Mutational analysis of a minibinder against TusB

TusB is a small gammaproteobacterial protein of the sulfur relay that modifies transfer RNA. The site comprises its C-terminal strand and neighbouring helices. All structures and binding effects described here are computational predictions, not laboratory measurements.

Target sequence: MTLHLVTASPFSSPALEQCLAQLGDKDGILLLEDGVYALNAPSWQRRLNALNQPVYVLQSDCLARGMGESPALFHSVDMASVVELTLEYNNSLTWT

Starting binder, 63 residues: SPAYVFSFKLKGAKVVIRFSDRNPKKFAKFLANFAKDNIDEVLATMSEENRKIFLELLELAKQ

Modelled complex:
């Protein structure tokens, strides 16, 4: 059980693409920092929505970038919830 | 606090992993599966100190 933290935009980095290539069945994805920009691409939204694994989005990073609320299919979380997520998973990886 | 922090590249992405010494054999098996066919790139982009530790963990995974 690994929590994958994606901090880089898919418009400028292969981070999210490579994260998906390594994603295990019981893993989760957390989009934060510039990683939230994945939600500006309908193709990325469709790919993420097709996953069986949960996708979380740090709400404050979306708001800081002028984005609206995340689509209902993604779990919008605050920093307290991020802390809880890191405790629920055995490992975490950061993709930048 | 974590005992080790591994930083490396995988197909153009930078990856950071933290390891605490709770279950070294289980973590070693995770690393071996994670690296798979990309082990040379993973090792080449690590510090020498971390490469030594990573290789010791990979040997542990074979047991």
């Amino acid at each position: 059980m690994t929590l994958h933290l994606v901090t880089a935009s898919p418009f400028s980095s292969p981070a999210l693409e490579q994260c998906l290539a390594q994603l295990g069945d019981k893993d989760g994805i957390l989009l934060l920092e510039d990683g939230v920009y994945a939600l500006n691409a309908p193709s990325w939204q469709r790919r993420l929505n097709a996953l069986n694994q949960p996708v979380y989005v740090l709400q404050s990073d979306c708001l800081a970038r002028g984005m609206g609320e995340s689509p209902a299919l993604f779990h919008s979380v605050d920093m307290a919830s991020v802390v809880e997520l890191t405790l629920e998973y055995n490992n975490s990886l950061t993709w930048t | 606090s974590p005992a080790y922090v591994f930083s490396f590249k995988l197909k153009g992405a930078k990856v950071v992993i933290r390891f605490s010494d709770r279950n070294p054999k289980k973590f070693a098996k995770f690393l071996a599966n994670f690296a798979k066919d990309n082990i040379d790139e993973v090792l080449a982009t690590m510090s020498e100190e971390n490469r030594k530790i990573f290789l010791e963990l990979l040997e542990l995974a074979k047991q």

Initially, the binder's second strand pairs with the target's C-terminal strand, and nearby side chains cover target Pro14, Gln18, Gln22, Leu93 and Trp95. Each candidate carries mutations in the parent sequence, the best binder so far, which is retained unless a replacement is stated.

Candidate 1. Leucine 10 to phenylalanine accompanies phenylalanine 34 to tyrosine. Both original residues contact target Gln22 and Trp95, and Phe34 also reaches Leu93. The predicted interface is worse than the parent's. No reliable pose emerges, though added bulk may crowd Trp95.

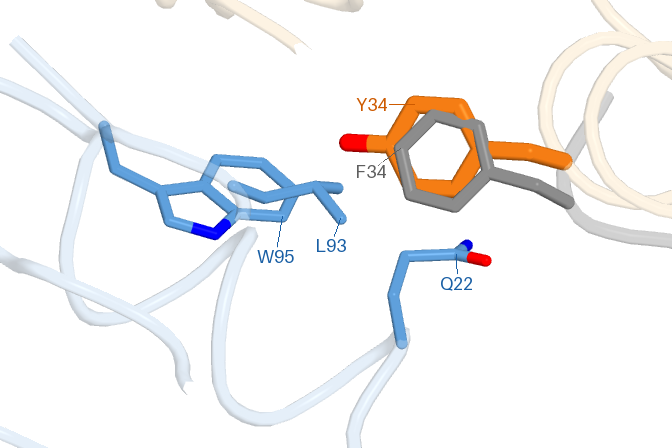
Phenylalanine 34 to tyrosine near target Gln22, Leu93 and Trp95, with the old side chain gray, the new orange and target residues blue. Here and below, any dashes link polar atoms that lie close in one sampled model; the text counts only contacts that most of the models share.

Candidate 2. Valine 15, in the second strand against target Trp95, changes to isoleucine, and loop phenylalanine 34, over Leu93 and Trp95, to methionine. Predicted affinity decreases. The placement is uncertain; both replacements are hydrophobic, suggesting that shape also matters.

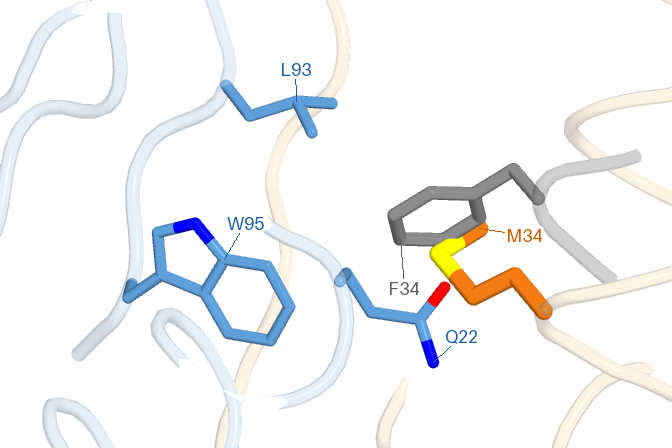
Phenylalanine 34 to methionine near target Gln22, Leu93 and Trp95.

Candidate 3. Loop glycine 12, which grazes target Pro14, changes to tyrosine, and strand isoleucine 17, against Leu93, to tryptophan. The pair is predicted to impair binding severely. No dependable pose results. Tyrosine may strain the turn, or tryptophan may be too large.

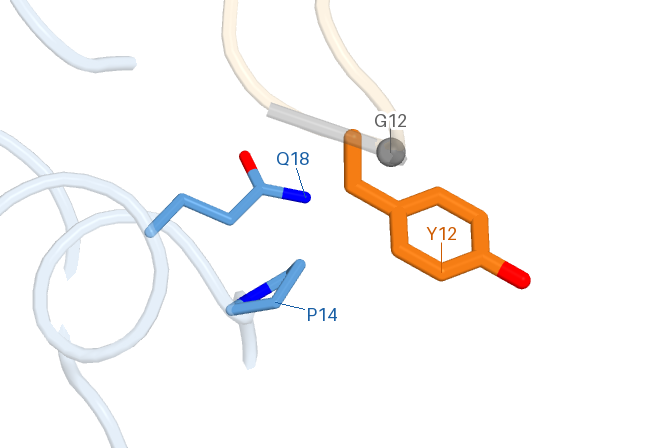
Glycine 12 to tyrosine near target Pro14 and Gln18.

Candidate 4. First-strand leucine 10 changes to tryptophan and second-strand alanine 13 to glycine. Both originally touch target Trp95, with Ala13 also meeting Pro14 and Gln18. The model indicates a much worse binder. Its contacts are unresolved, but glycine removes a packing methyl group and may loosen the strand.

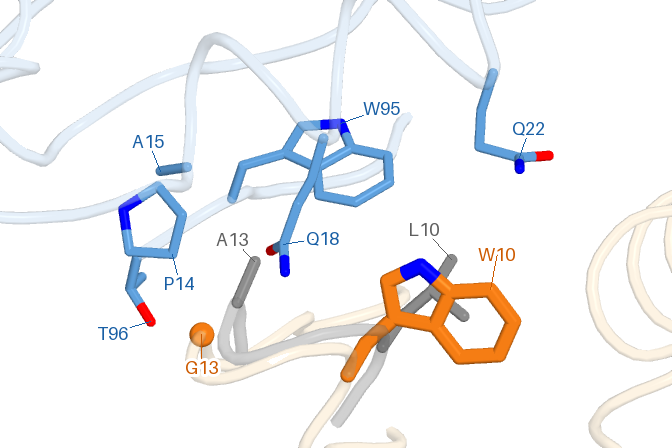
Leucine 10 to tryptophan and alanine 13 to glycine near target Pro14, Gln18, Gln22 and Trp95.

Candidate 5. Alanine 13 to tyrosine and valine 15 to threonine alter two strand residues resting on target Trp95. The computed interface is far poorer than the parent's, with no trustworthy pose. Tyrosine may not fit, and threonine brings a hydroxyl to a hydrophobic contact.

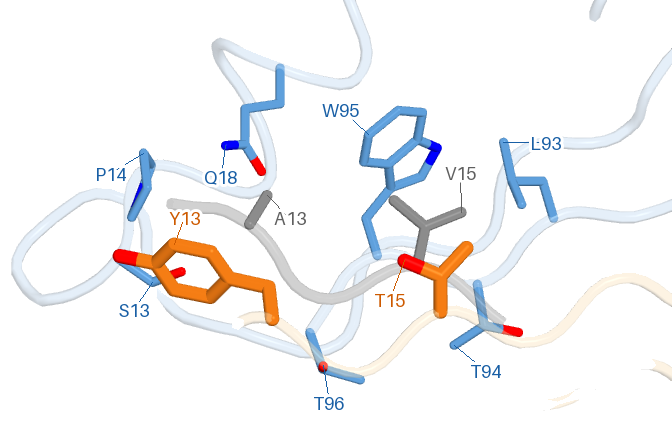
Alanine 13 to tyrosine and valine 15 to threonine near target Pro14, Gln18, Leu93 and Trp95.

Candidate 6. Leucine 10 to tyrosine and phenylalanine 34 to leucine again alter the residues sharing target Gln22 and Trp95. Expected affinity falls. The pose is uncertain, but moving the aromatic ring between these positions apparently does not preserve the fit.

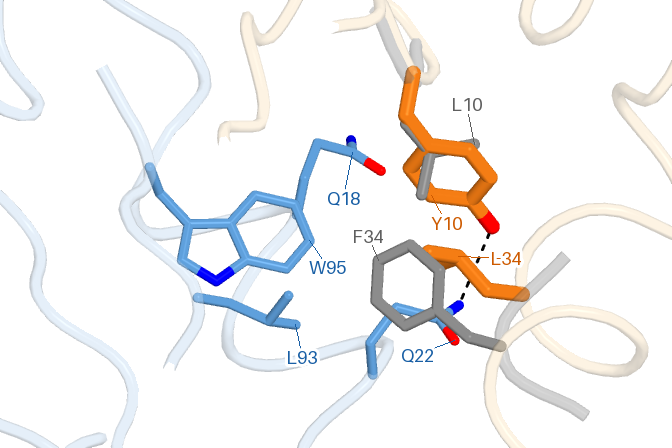
Leucine 10 to tyrosine and phenylalanine 34 to leucine near target Gln22, Leu93 and Trp95.

Candidate 7. Leucine 10 changes to asparagine and valine 15 to phenylalanine, both at contacts with target Trp95. Modelled binding is greatly impaired, and no convincing arrangement appears. Asparagine sacrifices hydrophobic surface, while phenylalanine may obstruct strand pairing.

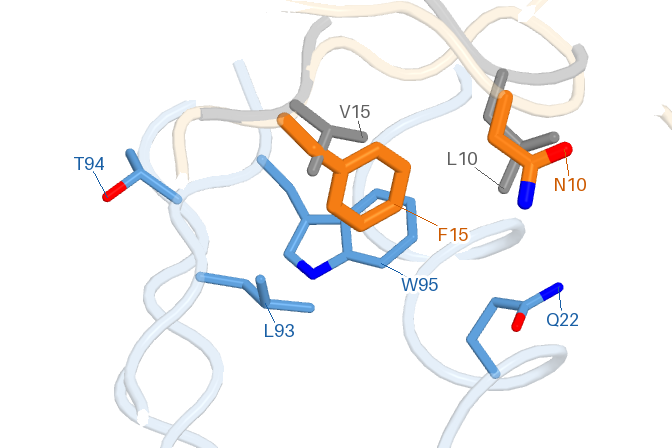
Leucine 10 to asparagine and valine 15 to phenylalanine, superimposed on the parent's pose near target Gln22, Leu93 and Trp95.

Candidate 8. Loop lysine 11, against target Gln18, changes to isoleucine, and phenylalanine 34, over Leu93 and Trp95, to tyrosine. A worse binder is predicted, without a settled pose. Branched isoleucine may suit the polar Gln18 less well than flexible lysine.

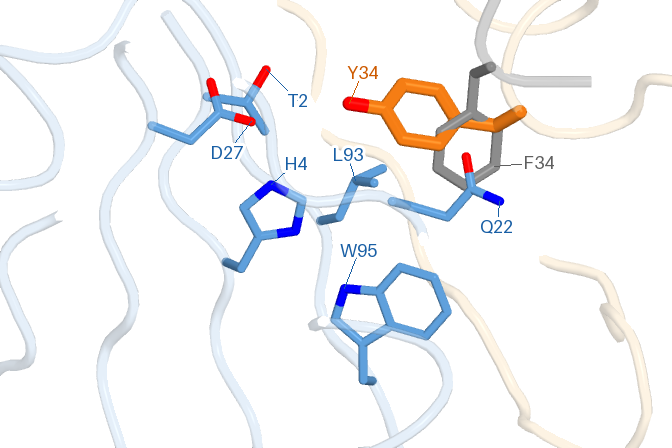
Phenylalanine 34 to tyrosine near target Gln22, Leu93 and Trp95.

Candidate 9. Leucine 10, against target Gln22 and Trp95, changes to glycine, and loop arginine 22, which has no stable target contact, to glutamine. The predicted interface is much weaker. Although the pose is unreliable, losing leucine's hydrophobic packing is a plausible cause.

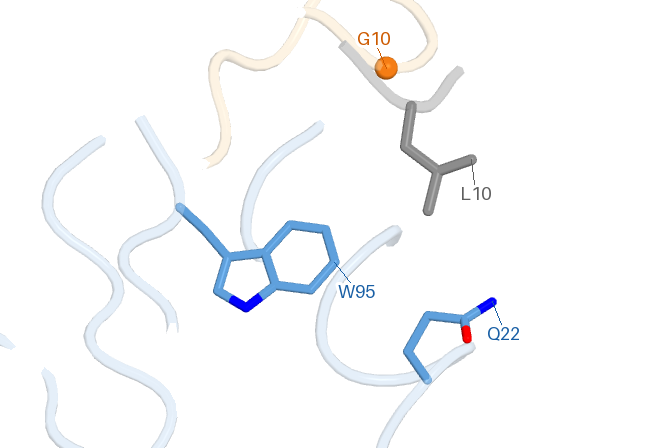
Leucine 10 to glycine near target Gln22 and Trp95.

Candidate 10. Lysine 11, against target Gln18, changes to glycine, and lysine 14, whose backbone hydrogen-bonds with Thr96, to proline. Computed affinity decreases, and the binder cannot be placed with confidence. Proline lacks an amide hydrogen and may distort the pairing strand.

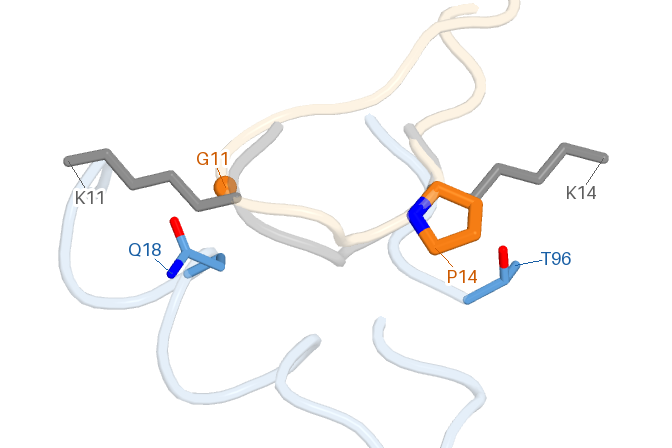
Lysine 14 to proline and lysine 11 to glycine near target Gln18 and Thr96.

Candidate 11. Valine 16, backbone-paired with target Thr94, changes to isoleucine, and loop serine 20, without a steady contact, to arginine. The pair is predicted to improve binding greatly and becomes the parent sequence. Ile16 keeps the pairing. Arg20 hydrogen-bonds to the backbone of target Thr86 and Tyr89, lies against Asn90, and bonds through its own backbone to Asn91. Binder Arg18 gains a hydrogen bond to target Thr94. Arginine's long, donor-rich side chain suits carbonyls exposed at a helix end and probably anchors the strand, although neither mutation is tested alone.

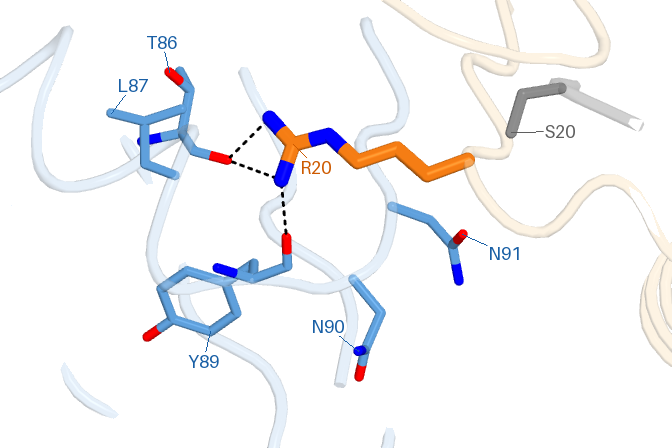
Serine 20 to arginine, with the earlier binder superimposed on the new pose, near target Thr86, Tyr89, Asn90 and Asn91.

Candidate 12. Strand arginine 18, backbone-paired with target Ser92 and hydrogen-bonded to Thr94, changes to histidine, and alanine 44, a helix residue off the interface, to serine. The model indicates a worse binder. His18 retains the pairing but loses the Thr94 bond, perhaps through shorter reach. Binder Arg20 also loses its bond to target Asn91.

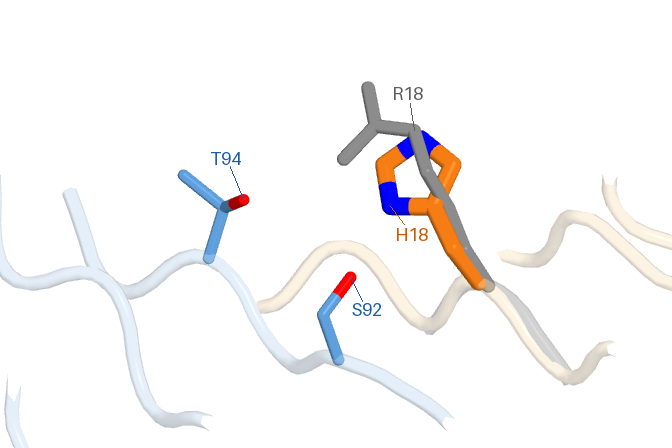
Arginine 18 to histidine near target Ser92 and Thr94.

Candidate 13. Alanine 13, touching target Pro14, Gln18 and Trp95, changes to valine, and phenylalanine 27, a helix residue without steady target contact, to threonine. The predicted interface is better, making this the parent sequence. Val13 contacts target Pro14, Ala15 and Trp95, while Arg20 exchanges its Asn91 bond for backbone pairing with Asn90. Valine favors strands and may fill this space better, though Thr27 could contribute indirectly.

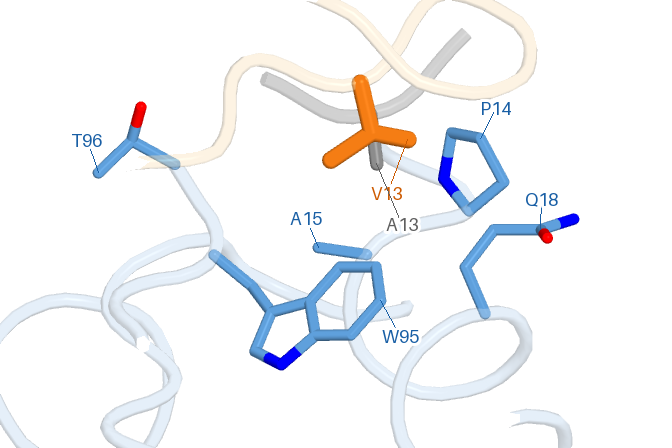
Alanine 13 to valine near target Pro14, Ala15, Gln18 and Trp95.

Candidate 14. Lysine 11, against target Gln18, changes to glycine, and lysine 26, in a helix off the interface, to glutamate. Predicted affinity drops sharply. Gly11 only brushes target Pro14 and Gln18, and Arg20 loses its bond to Thr86. Reduced packing, a looser loop or the charge reversal could be responsible.

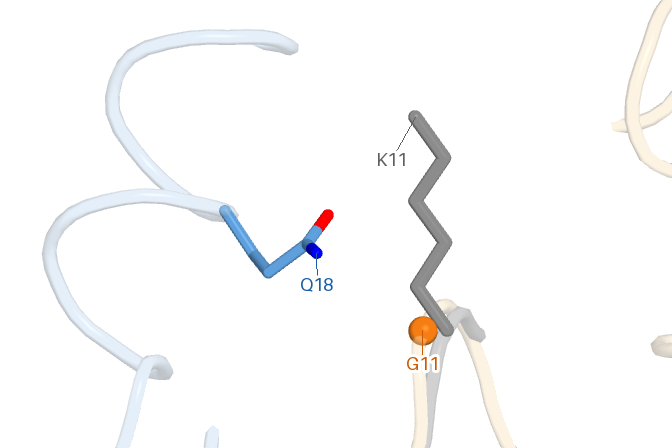
Lysine 11 to glycine near target Gln18.

Candidate 15. Valine 13, against target Pro14, Ala15 and Trp95, reverts to alanine. Phenylalanine 34, covering target Gln22, Leu93 and Trp95, changes to leucine. Modelled binding is severely impaired. Ala13 trades target Ala15 for Gln18, and Leu34 loses Trp95 and a backbone hydrogen bond to Gln22. Binder Phe30 newly reaches target Leu93, but two smaller side chains probably leave the patch underfilled.

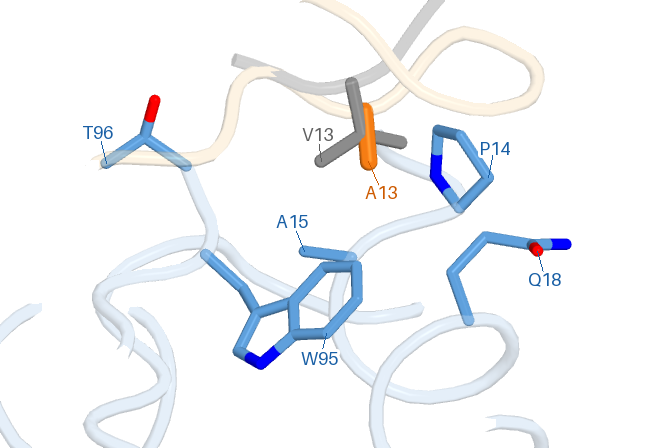
Valine 13 to alanine near target Pro14, Ala15, Gln18 and Trp95.

Candidate 16. Valine 15, now against target Leu93 and Trp95, changes to leucine, and arginine 18, bonded to Ser92 and Thr94, to histidine. A much worse binder is expected. Leu15 keeps both contacts, and Lys11 gains a backbone bond to target Gln18. However, His18 loses target Thr94, Leu10 loses Trp95, and Arg20 loses its Thr86 bond. The larger leucine may displace its neighbours.

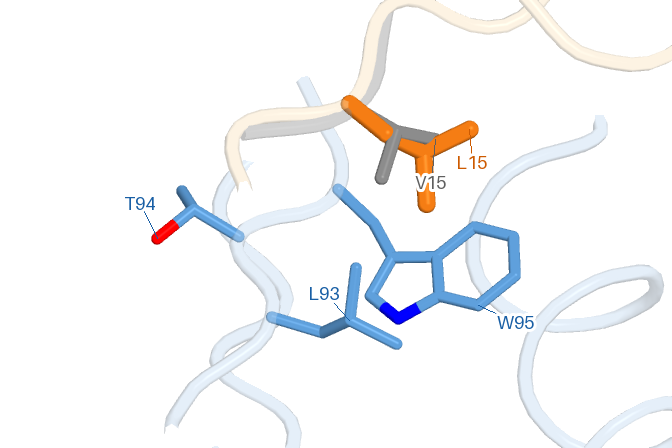
Valine 15 to leucine near target Leu93, Thr94 and Trp95.

Candidate 17. Lysine 14, paired with target Thr96, changes to proline, and arginine 18, bonded to Ser92 and Thr94, again to histidine. The computed interface is far worse. Pro14 keeps its pairing and adds contacts with target Thr96, but His18 loses Thr94, Val13 loses Trp95, and Arg20 loses its Thr86 bond. Proline may shift the strand, compounding the histidine's effect.

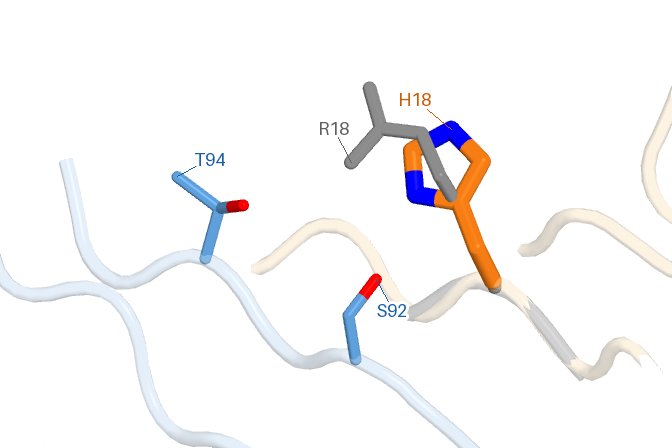
Arginine 18 to histidine near target Ser92 and Thr94.

Candidate 18. Isoleucine 17, against target Leu93, changes to methionine, and loop lysine 36, without steady target contact, to proline. Predicted affinity increases, and both mutations are kept. Met17 still meets target Leu93, now joined by binder Phe30, while Phe34 leaves Trp95. Flexible methionine may ease repacking and proline may stiffen the loop, but the contacts do not clearly explain the gain.

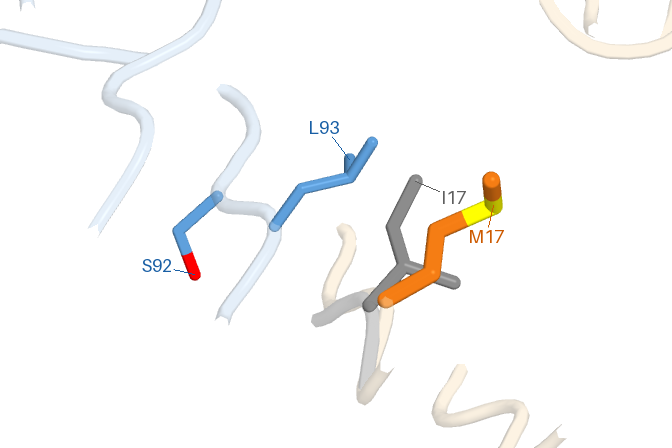
Isoleucine 17 to methionine near target Ser92 and Leu93.

Candidate 18 is the best overall, with a confidently modelled interface and far better predicted binding than the starting design. It carries Val13, Ile16, Met17, Arg20, Thr27 and Pro36.

Final binder: SPAYVFSFKLKGVKVIMRFRDRNPKKTAKFLANFAPDNIDEVLATMSEENRKIFLELLELAKQ

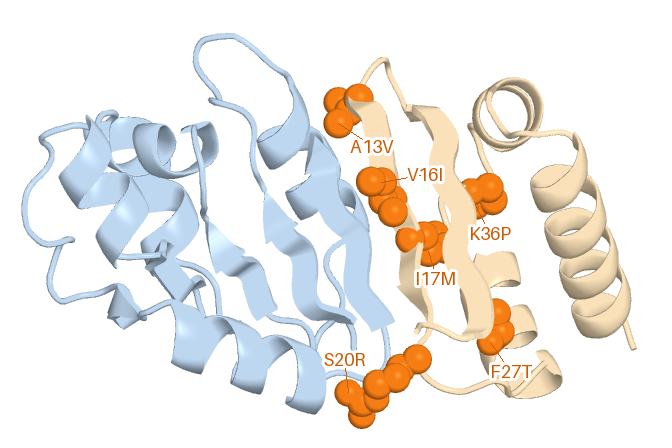
The final complex, with the target pale blue, the binder pale orange and side chains differing from the start as orange spheres.

The predictions favor a binder strand whose positions 14, 16 and 18 pair with the backbone of target Thr96, Thr94 and Ser92. Arginine is favored at 18, reaching target Thr94, and at 20, bonding to the backbone of target Thr86, Leu87 and Tyr89. Target Leu93 and Trp95 call for closely fitted hydrophobic cover: leucine at binder position 10, valine at 13 and 15, methionine at 17, and phenylalanine at 30 and 34. Binder Lys11 supplies a long side chain against target Gln18.

The predictions disfavor histidine at 18, proline at 14, glycine at 10, 11 or 13, and new aromatic bulk at 10, 12, 13, 15 or 17. Every tested replacement of Leu10, Val15 or Phe34 also occurs in a poorer candidate. Because all mutations are made in pairs, these single-position preferences remain inferences.